A binder for the anti-anti-sigma regulatory factor of Methylomagnum ishizawai faces a mixed chemical problem. The site is largely helical, with leucines, tyrosines and a methionine lying among polar and charged side chains, so covering its greasy parts risks burying groups that need water or a hydrogen-bond partner.

Target sequence: MPIVVETLDNGTARLGVGSGMTIYEAAGLKADLLRAVAEHTELDIDLSEVAELDTAGLQLLVLAKREAVKAGHVLHLSGHSGPVREVLGLYRMESYFGDPVVLPAD

Starting design, an 85-residue helical minibinder: MSEVERKIRRIQEYRRELEEALREGDIEGVEEALEKFRDGLADLLLDDEYYSDDEDSERDRFLYRIDKVMDSALKFIRRVRRRRR

Structure prediction before any mutation:
Amino acid sequence: MPIVVETLDNGTARLGVGSGMTIYEAAGLKADLLRAVAEHTELDIDLSEVAELDTAGLQLLVLAKREAVKAGHVLHLSGHSGPVREVLGLYRMESYFGDPVVLPAD
Amino acid sequence: MSEVERKIRRIQEYRRELEEALREGDIEGVEEALEKFRDGLADLLLDDEYYSDDEDSERDRFLYRIDKVMDSALKFIRRVRRRRR
């Protein structure tokens, strides 16, 4: 399972997700994301390794954000890969998560 | 019919339009249908009632159909971008 959690110096947990955020990973990914959101008052989901994102994966990110807000926790997305930026752009949801979308030159 | 069900039904209509445009290789048709499809999807995904019931197996079938057509649309857009370079 490619979910990796580390704690940064400022107390933020960083969660690395694997290459696929799709309907095929959805059940395991949902459980991992919801646990991380519940366990950490501030969580950064590192999307830099994501090679494939579909609608099922996108809804899980939305669900994670919703659950963080309900818990009074902070959720950030970072490291947006090309595929992630493309999907967020298709749905025009870049601003929903509150983080700037990383440009391709980065 | 609930608001969520109404949104899903409309998205399915746009999905069929997008599929037809993809089959025809109709660049403008794909762009137009995709815009309506994605706007409807974004609106659905941000609707609180969409997440209030996670027992609906018909939603899994819906997502499967959505993901298949979105994959085709992304592949189409990537091909069009390469040809326009």

All structures and binding effects described here were computed, and only experiments could confirm them.

The first variant changed binder D to W at position 67 and L to Y at position 74, and predicted affinity was far lower. In helix 4, D67 had hydrogen-bonded to target T55, including its backbone, despite lying near the like charge of target D54. Binder L74 had rested against target L90. The variant could not be placed reliably on the target. Tryptophan cannot accept hydrogen bonds as a carboxylate does, and both new rings demand more room, but either mutation could have been responsible.

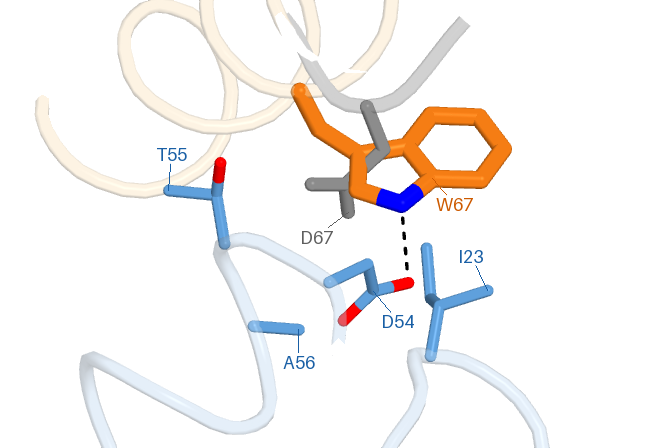
D to W at binder position 67, with the old side chain in gray, the new one in orange and target I23, D54, T55 and A56 in blue. In every panel, a dashed line is a polar contact in that particular model; the text follows the consensus of the predictions, so the two can differ.

L to A at position 46, together with R to K at position 81, was expected to hurt. From helix 2, binder L46 had reached target M93 and Y96, whereas alanine made only a backbone hydrogen bond to target R66. Neither residue at position 81 engaged the target steadily, so lost hydrophobic contact was the likelier cause, though it was not tested alone.

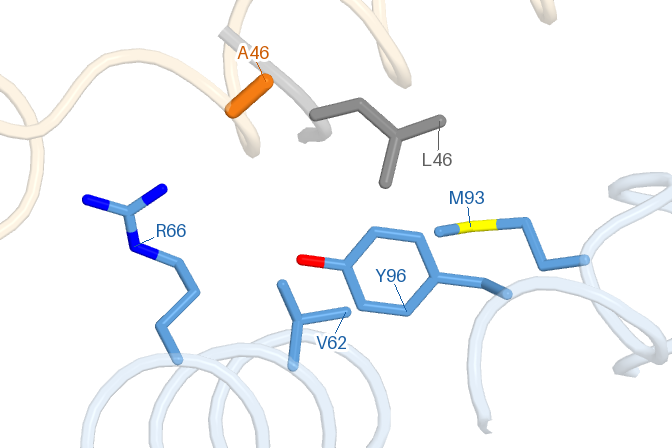
L to A at binder position 46, with target V62, R66, M93 and Y96.

On its own, R to Q at position 81 left predicted affinity about the same. Neither side chain had a lasting target contact, which suggested that this charge in helix 4 mattered little. The starting design remained the reference.

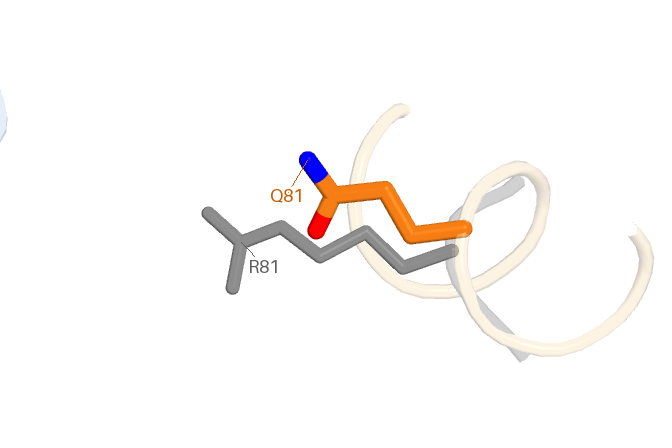
R to Q at binder position 81, with the old binder laid onto the new pose and no target residue close enough to draw.

Predicted affinity fell with L to Q at position 63 and L to Y at position 74. These binder leucines had lain against target Q59 and L90, respectively. With a polar amide and a larger ring in their places, the binding arrangement became uncertain, leaving no dependable contacts to apportion the loss.

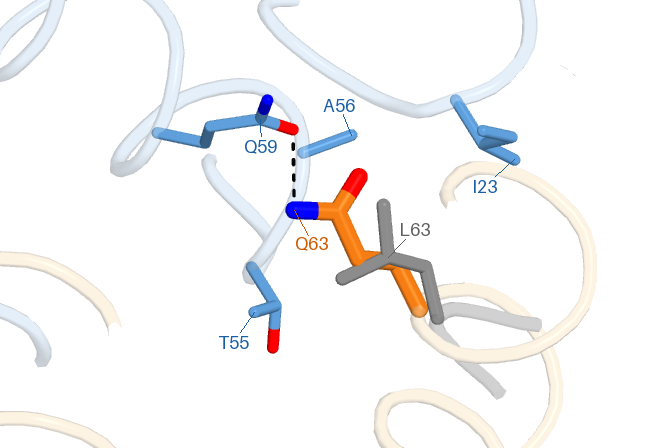
L to Q at binder position 63, with target I23, T55, A56 and Q59.

Y to R at position 51 and I to Y at position 66 were together expected to hurt badly. Binder Y51, in helix 3, had covered target V62, L63 and R66, while binder I66 only grazed target T55. No trustworthy arrangement emerged for this variant. Arginine would bring positive charge toward target R66 and remove an aromatic face, a plausible problem, but the added bulk at binder position 66 may also have interfered.

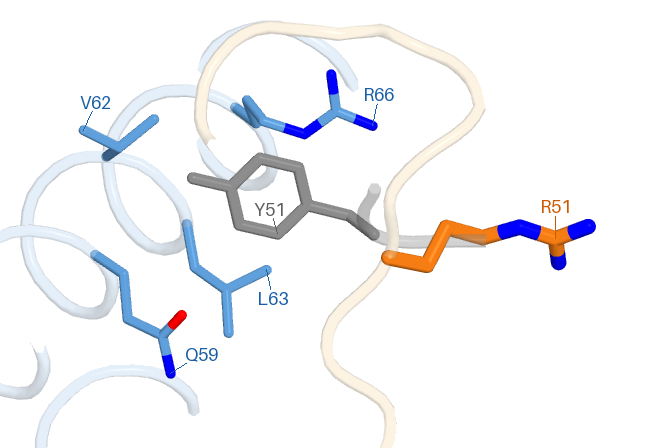
Y to R at binder position 51, with the variant laid onto the earlier design's pose beside target V62, L63 and R66.

The next variant carried D to L at position 60, and its predicted affinity was higher. The aspartate in helix 4 had only brushed target I23, but leucine settled against it. A hydrocarbon side chain probably suited that neighbor better than a carboxylate, which is costly to strip of water. Elsewhere, binder D39 gained a salt bridge to target R92, and binder L63 met target T55. This became the best design so far.

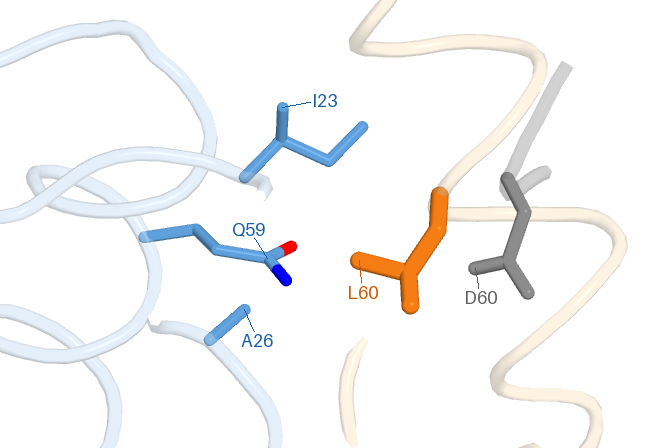
D to L at binder position 60, with target I23, A26 and Q59.

On that background, D to A at position 48 with S to E at position 52 was expected to help. Binder D48 had formed a salt bridge with target R66, which alanine scarcely reached, and position 52 had no steady contact before or after. Binder Y50 and L63 also lost contact with target Q59 and A56, respectively. The contacts did not explain the gain, although exposed salt bridges often contribute little and alanine generally favors a helix. Both mutations were carried forward.

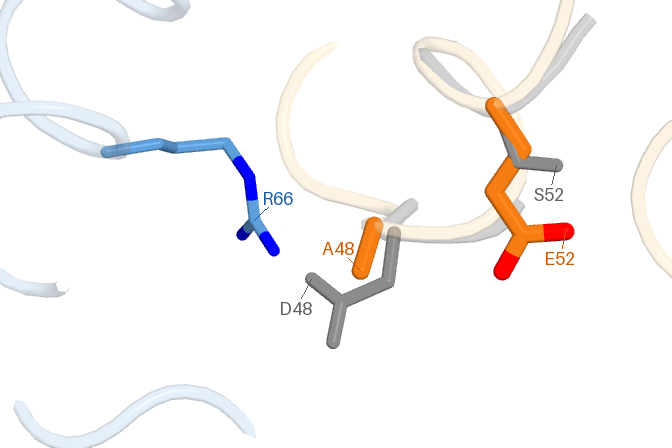
D to A at binder position 48 and S to E at position 52, with target R66.

Combining R to T at position 59 with D to T at position 67 lowered predicted affinity sharply. Binder R59 had leaned on target Q59 near the positive charge of target K30, and binder D67 had hydrogen-bonded to target T55. Although the mutations removed both like-charge pairings, the variant had no reliable placement. Those original contacts may have outweighed the repulsion, or the threonines, which favor helices poorly, may have unsettled helix 4.

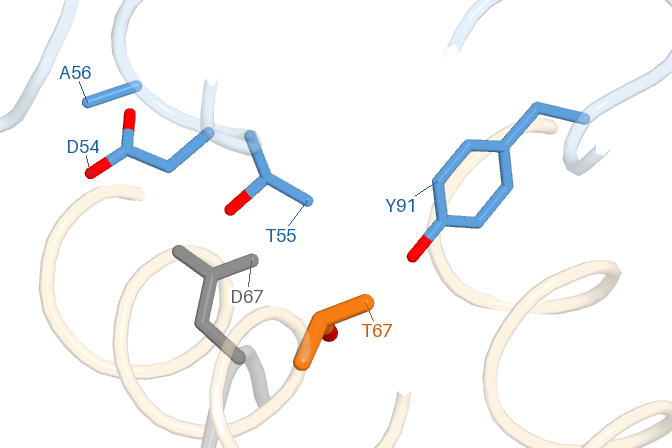
D to T at binder position 67, with the variant laid onto the earlier design's pose beside target D54, T55, A56 and Y91.

Predicted affinity rose with D to A at position 53 and D to S at position 54. Neither binder position, at the end of helix 3 and in the following loop, contacted the target steadily in either form. The interface shifted nonetheless. Binder L45 moved from target L58 to T55 and Q59, and binder A48 came against target R66. Binder Y50 lost its hydrogen bond to target Q59, and binder Y51 left target V62. Thinning an acidic stretch may have let the binder settle differently, though that would be an indirect effect. The pair joined the best design so far.

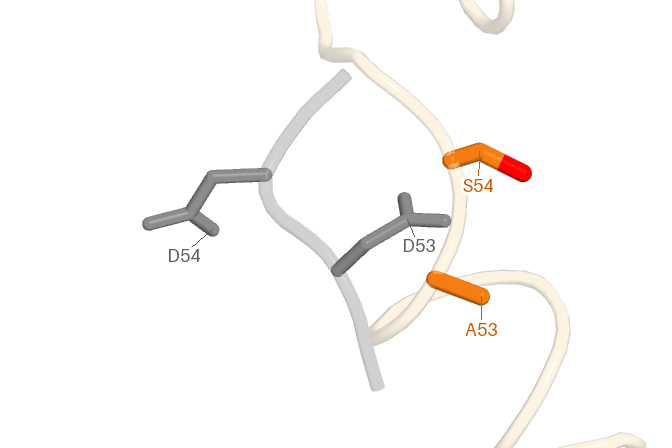
D to A at binder position 53 and D to S at position 54, with the old binder laid onto the new pose and no target residue near enough to draw.

Y to L at position 51, made alone, was expected to hurt greatly. By then the binder's tyrosine hydrogen-bonded to target K30 and lay across target K30, Q59 and L63. Leucine retained only the L63 contact, and binder L60 also lost touch with target A26. New contacts from binder L45 and Y50 evidently did not compensate. Together with the earlier arginine variant, this suggested that the site favored a broad ring with a polar tip.

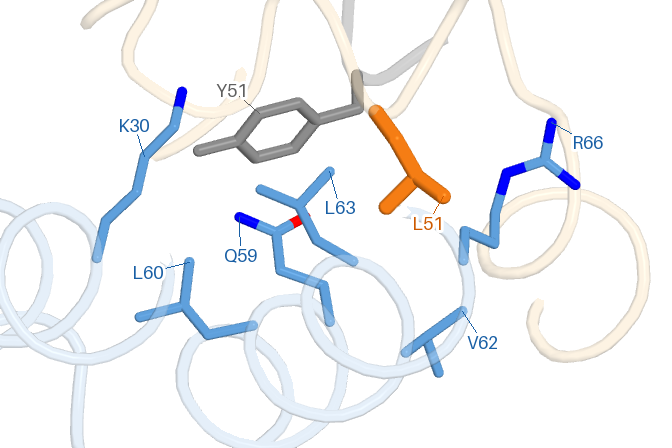
Y to L at binder position 51, with target K30, Q59, L63 and neighboring residues.

A variant with L to F at position 41 and E to G at position 55 had much lower predicted affinity. Phenylalanine kept the binder leucine's contact with target Y91 and added T55, but neighboring binder A42 lost target Y91, and binder L45 lost target T55 and M93. The ring may have crowded helix 2 out of position. Binder position 55 had no steady contact either way, though glycine could have loosened its loop.

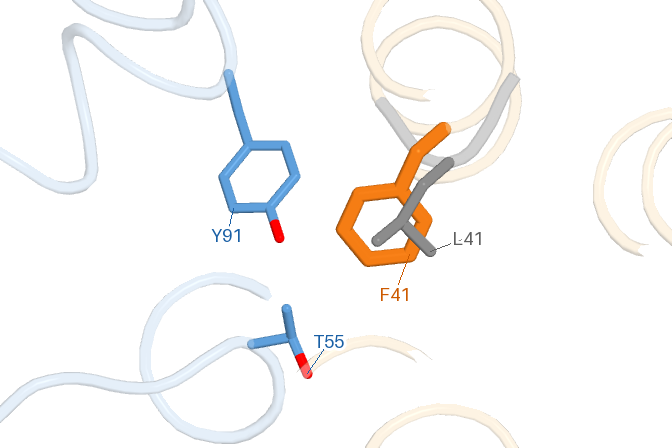
L to F at binder position 41, with target T55 and Y91.

When L to F at position 41 was paired with L to V at position 74, predicted affinity again dropped steeply. The phenylalanine met target T55 and Y91, and binder A42 and L45 lost the same contacts as before. The shorter valine hardly reached target L90, and a new salt bridge from binder R78 to target E86 did not offset the losses. The repeated pattern pointed toward crowding by phenylalanine, although that mutation was never isolated.

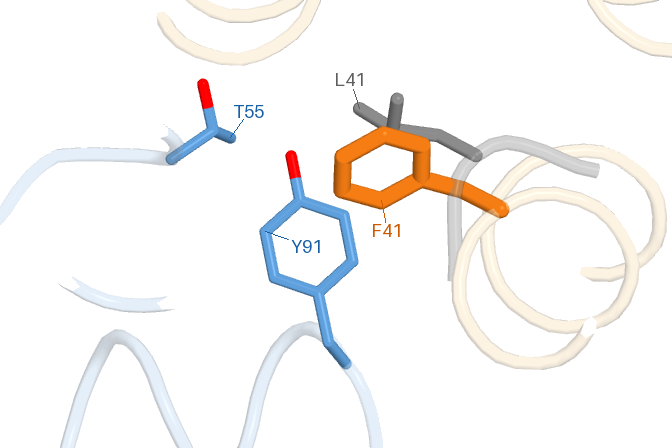
L to F at binder position 41 in the variant also carrying valine at position 74, with target T55 and Y91.

The single mutation L to N at position 63 was expected to hurt severely. The binder's leucine had covered target T55 and A56. Asparagine kept T55 and hydrogen-bonded to target Q59 but gave up A56, while binder Y51 lost its bond to target K30 and binder L60 left target A26. A new hydrogen bond was apparently a poor exchange for nonpolar cover here.

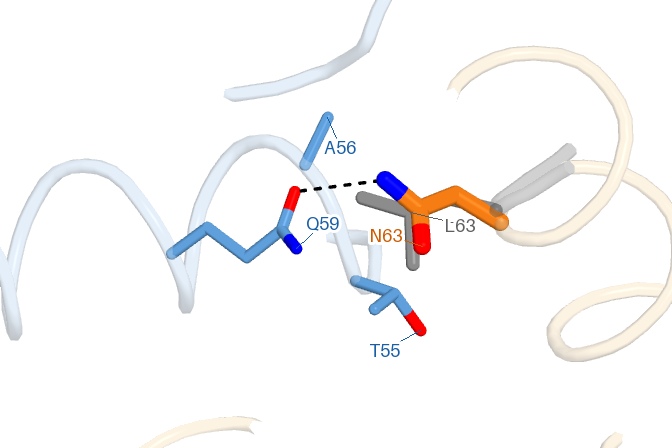
L to N at binder position 63, with target T55, A56 and Q59.

R to A at position 9 alongside L to N at position 63 also gave far lower predicted affinity. Binder position 9, in helix 1, made no steady target contact with either residue. The asparagine again bonded to target Q59, this time losing both T55 and A56. Since it had produced a large loss alone, it was probably the main cause here too.

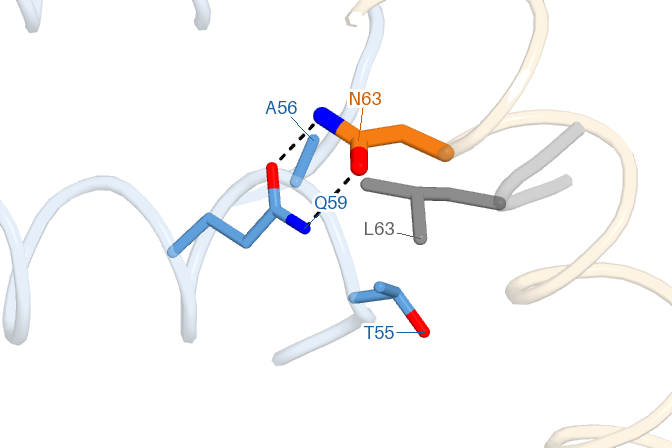
L to N at binder position 63 in the variant also carrying alanine at position 9, with target T55, A56 and Q59.

I to V at position 66 was expected to make little difference. The binder's isoleucine had no lasting target contact in this background, and valine only skimmed target T55. Trimming one carbon at the interface's edge seemed tolerated, but the mutation was not kept.

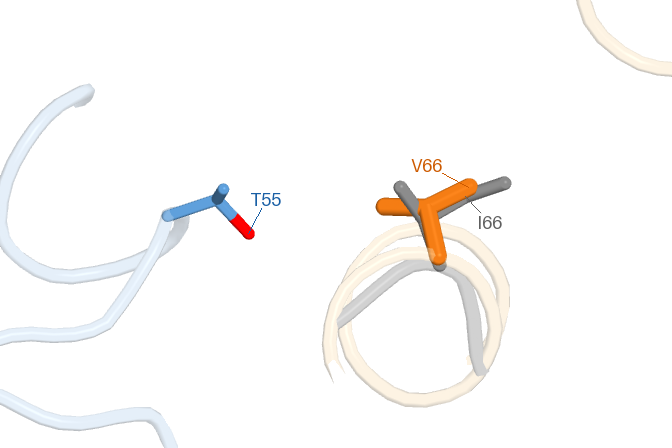
I to V at binder position 66, with target T55.

With Y to F at position 50, predicted affinity was lower. The binder's tyrosine had only lightly touched target Q59, and phenylalanine sat more fully against it. However, binder L45 lost target Q59 and binder A48 lost target R66, while binder Y51 traded its hydrogen bond to target K30 for contacts with target V62 and R66. Removing the hydroxyl seemed to rearrange the neighbors at a net cost.

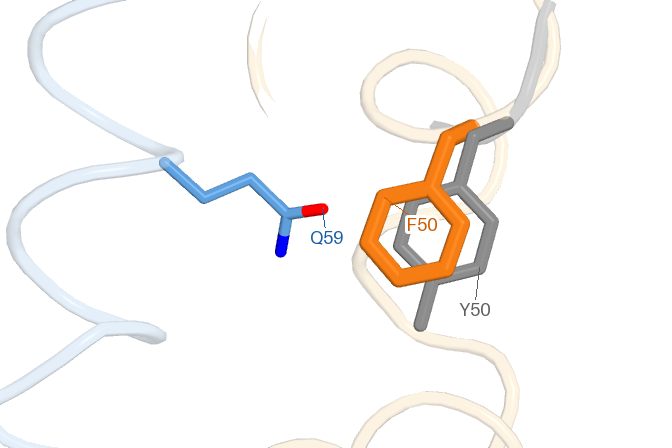
Y to F at binder position 50, with target Q59.

The best design overall therefore carried D to A at positions 48 and 53, S to E at position 52, D to S at position 54 and D to L at position 60. Its interface was modelled with confidence, and its predicted affinity was far higher than that of the starting design.

Final design: MSEVERKIRRIQEYRRELEEALREGDIEGVEEALEKFRDGLADLLLDAEYYEASEDSERLRFLYRIDKVMDSALKFIRRVRRRRR

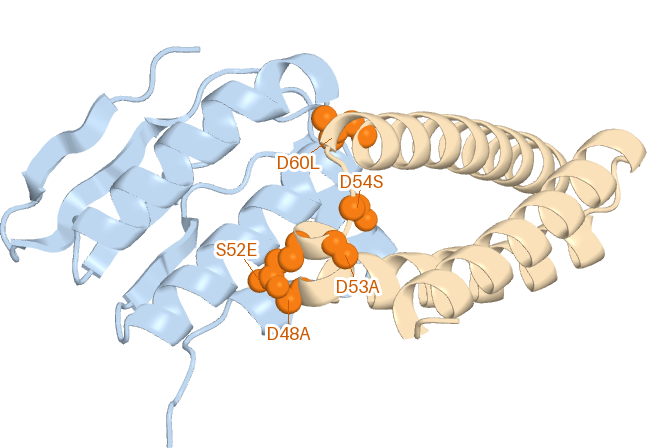
The final complex, with the target in pale blue, the binder in pale orange and side chains that differ from the start as orange spheres.

For this target, the predictions favored nonpolar cover supported by well-placed polar groups. The clearest preferences, from single mutations, were binder L60 against target I23 and A26, binder L63 over target T55 and A56, and binder Y51 spanning target K30, Q59 and L63. Tyrosine was also preferred to phenylalanine at binder position 50. Paired mutations gave less direct support for keeping binder L41 against target Y91, L46 against target V62, M93 and Y96, and L74 against target L90, along with binder R59 and D67 as hydrogen-bond partners for target Q59 and T55. Removing aspartates at binder positions 48, 53 and 54 accompanied gains that the contacts left largely unexplained.

The predictions argued against polar amides at binder position 63 and loss of the ring at 51, and more tentatively against larger rings at 41, 67 and 74 or shorter side chains at 46 and 74. A new hydrogen bond or closer contact was not favored when it came at the expense of the surrounding fit.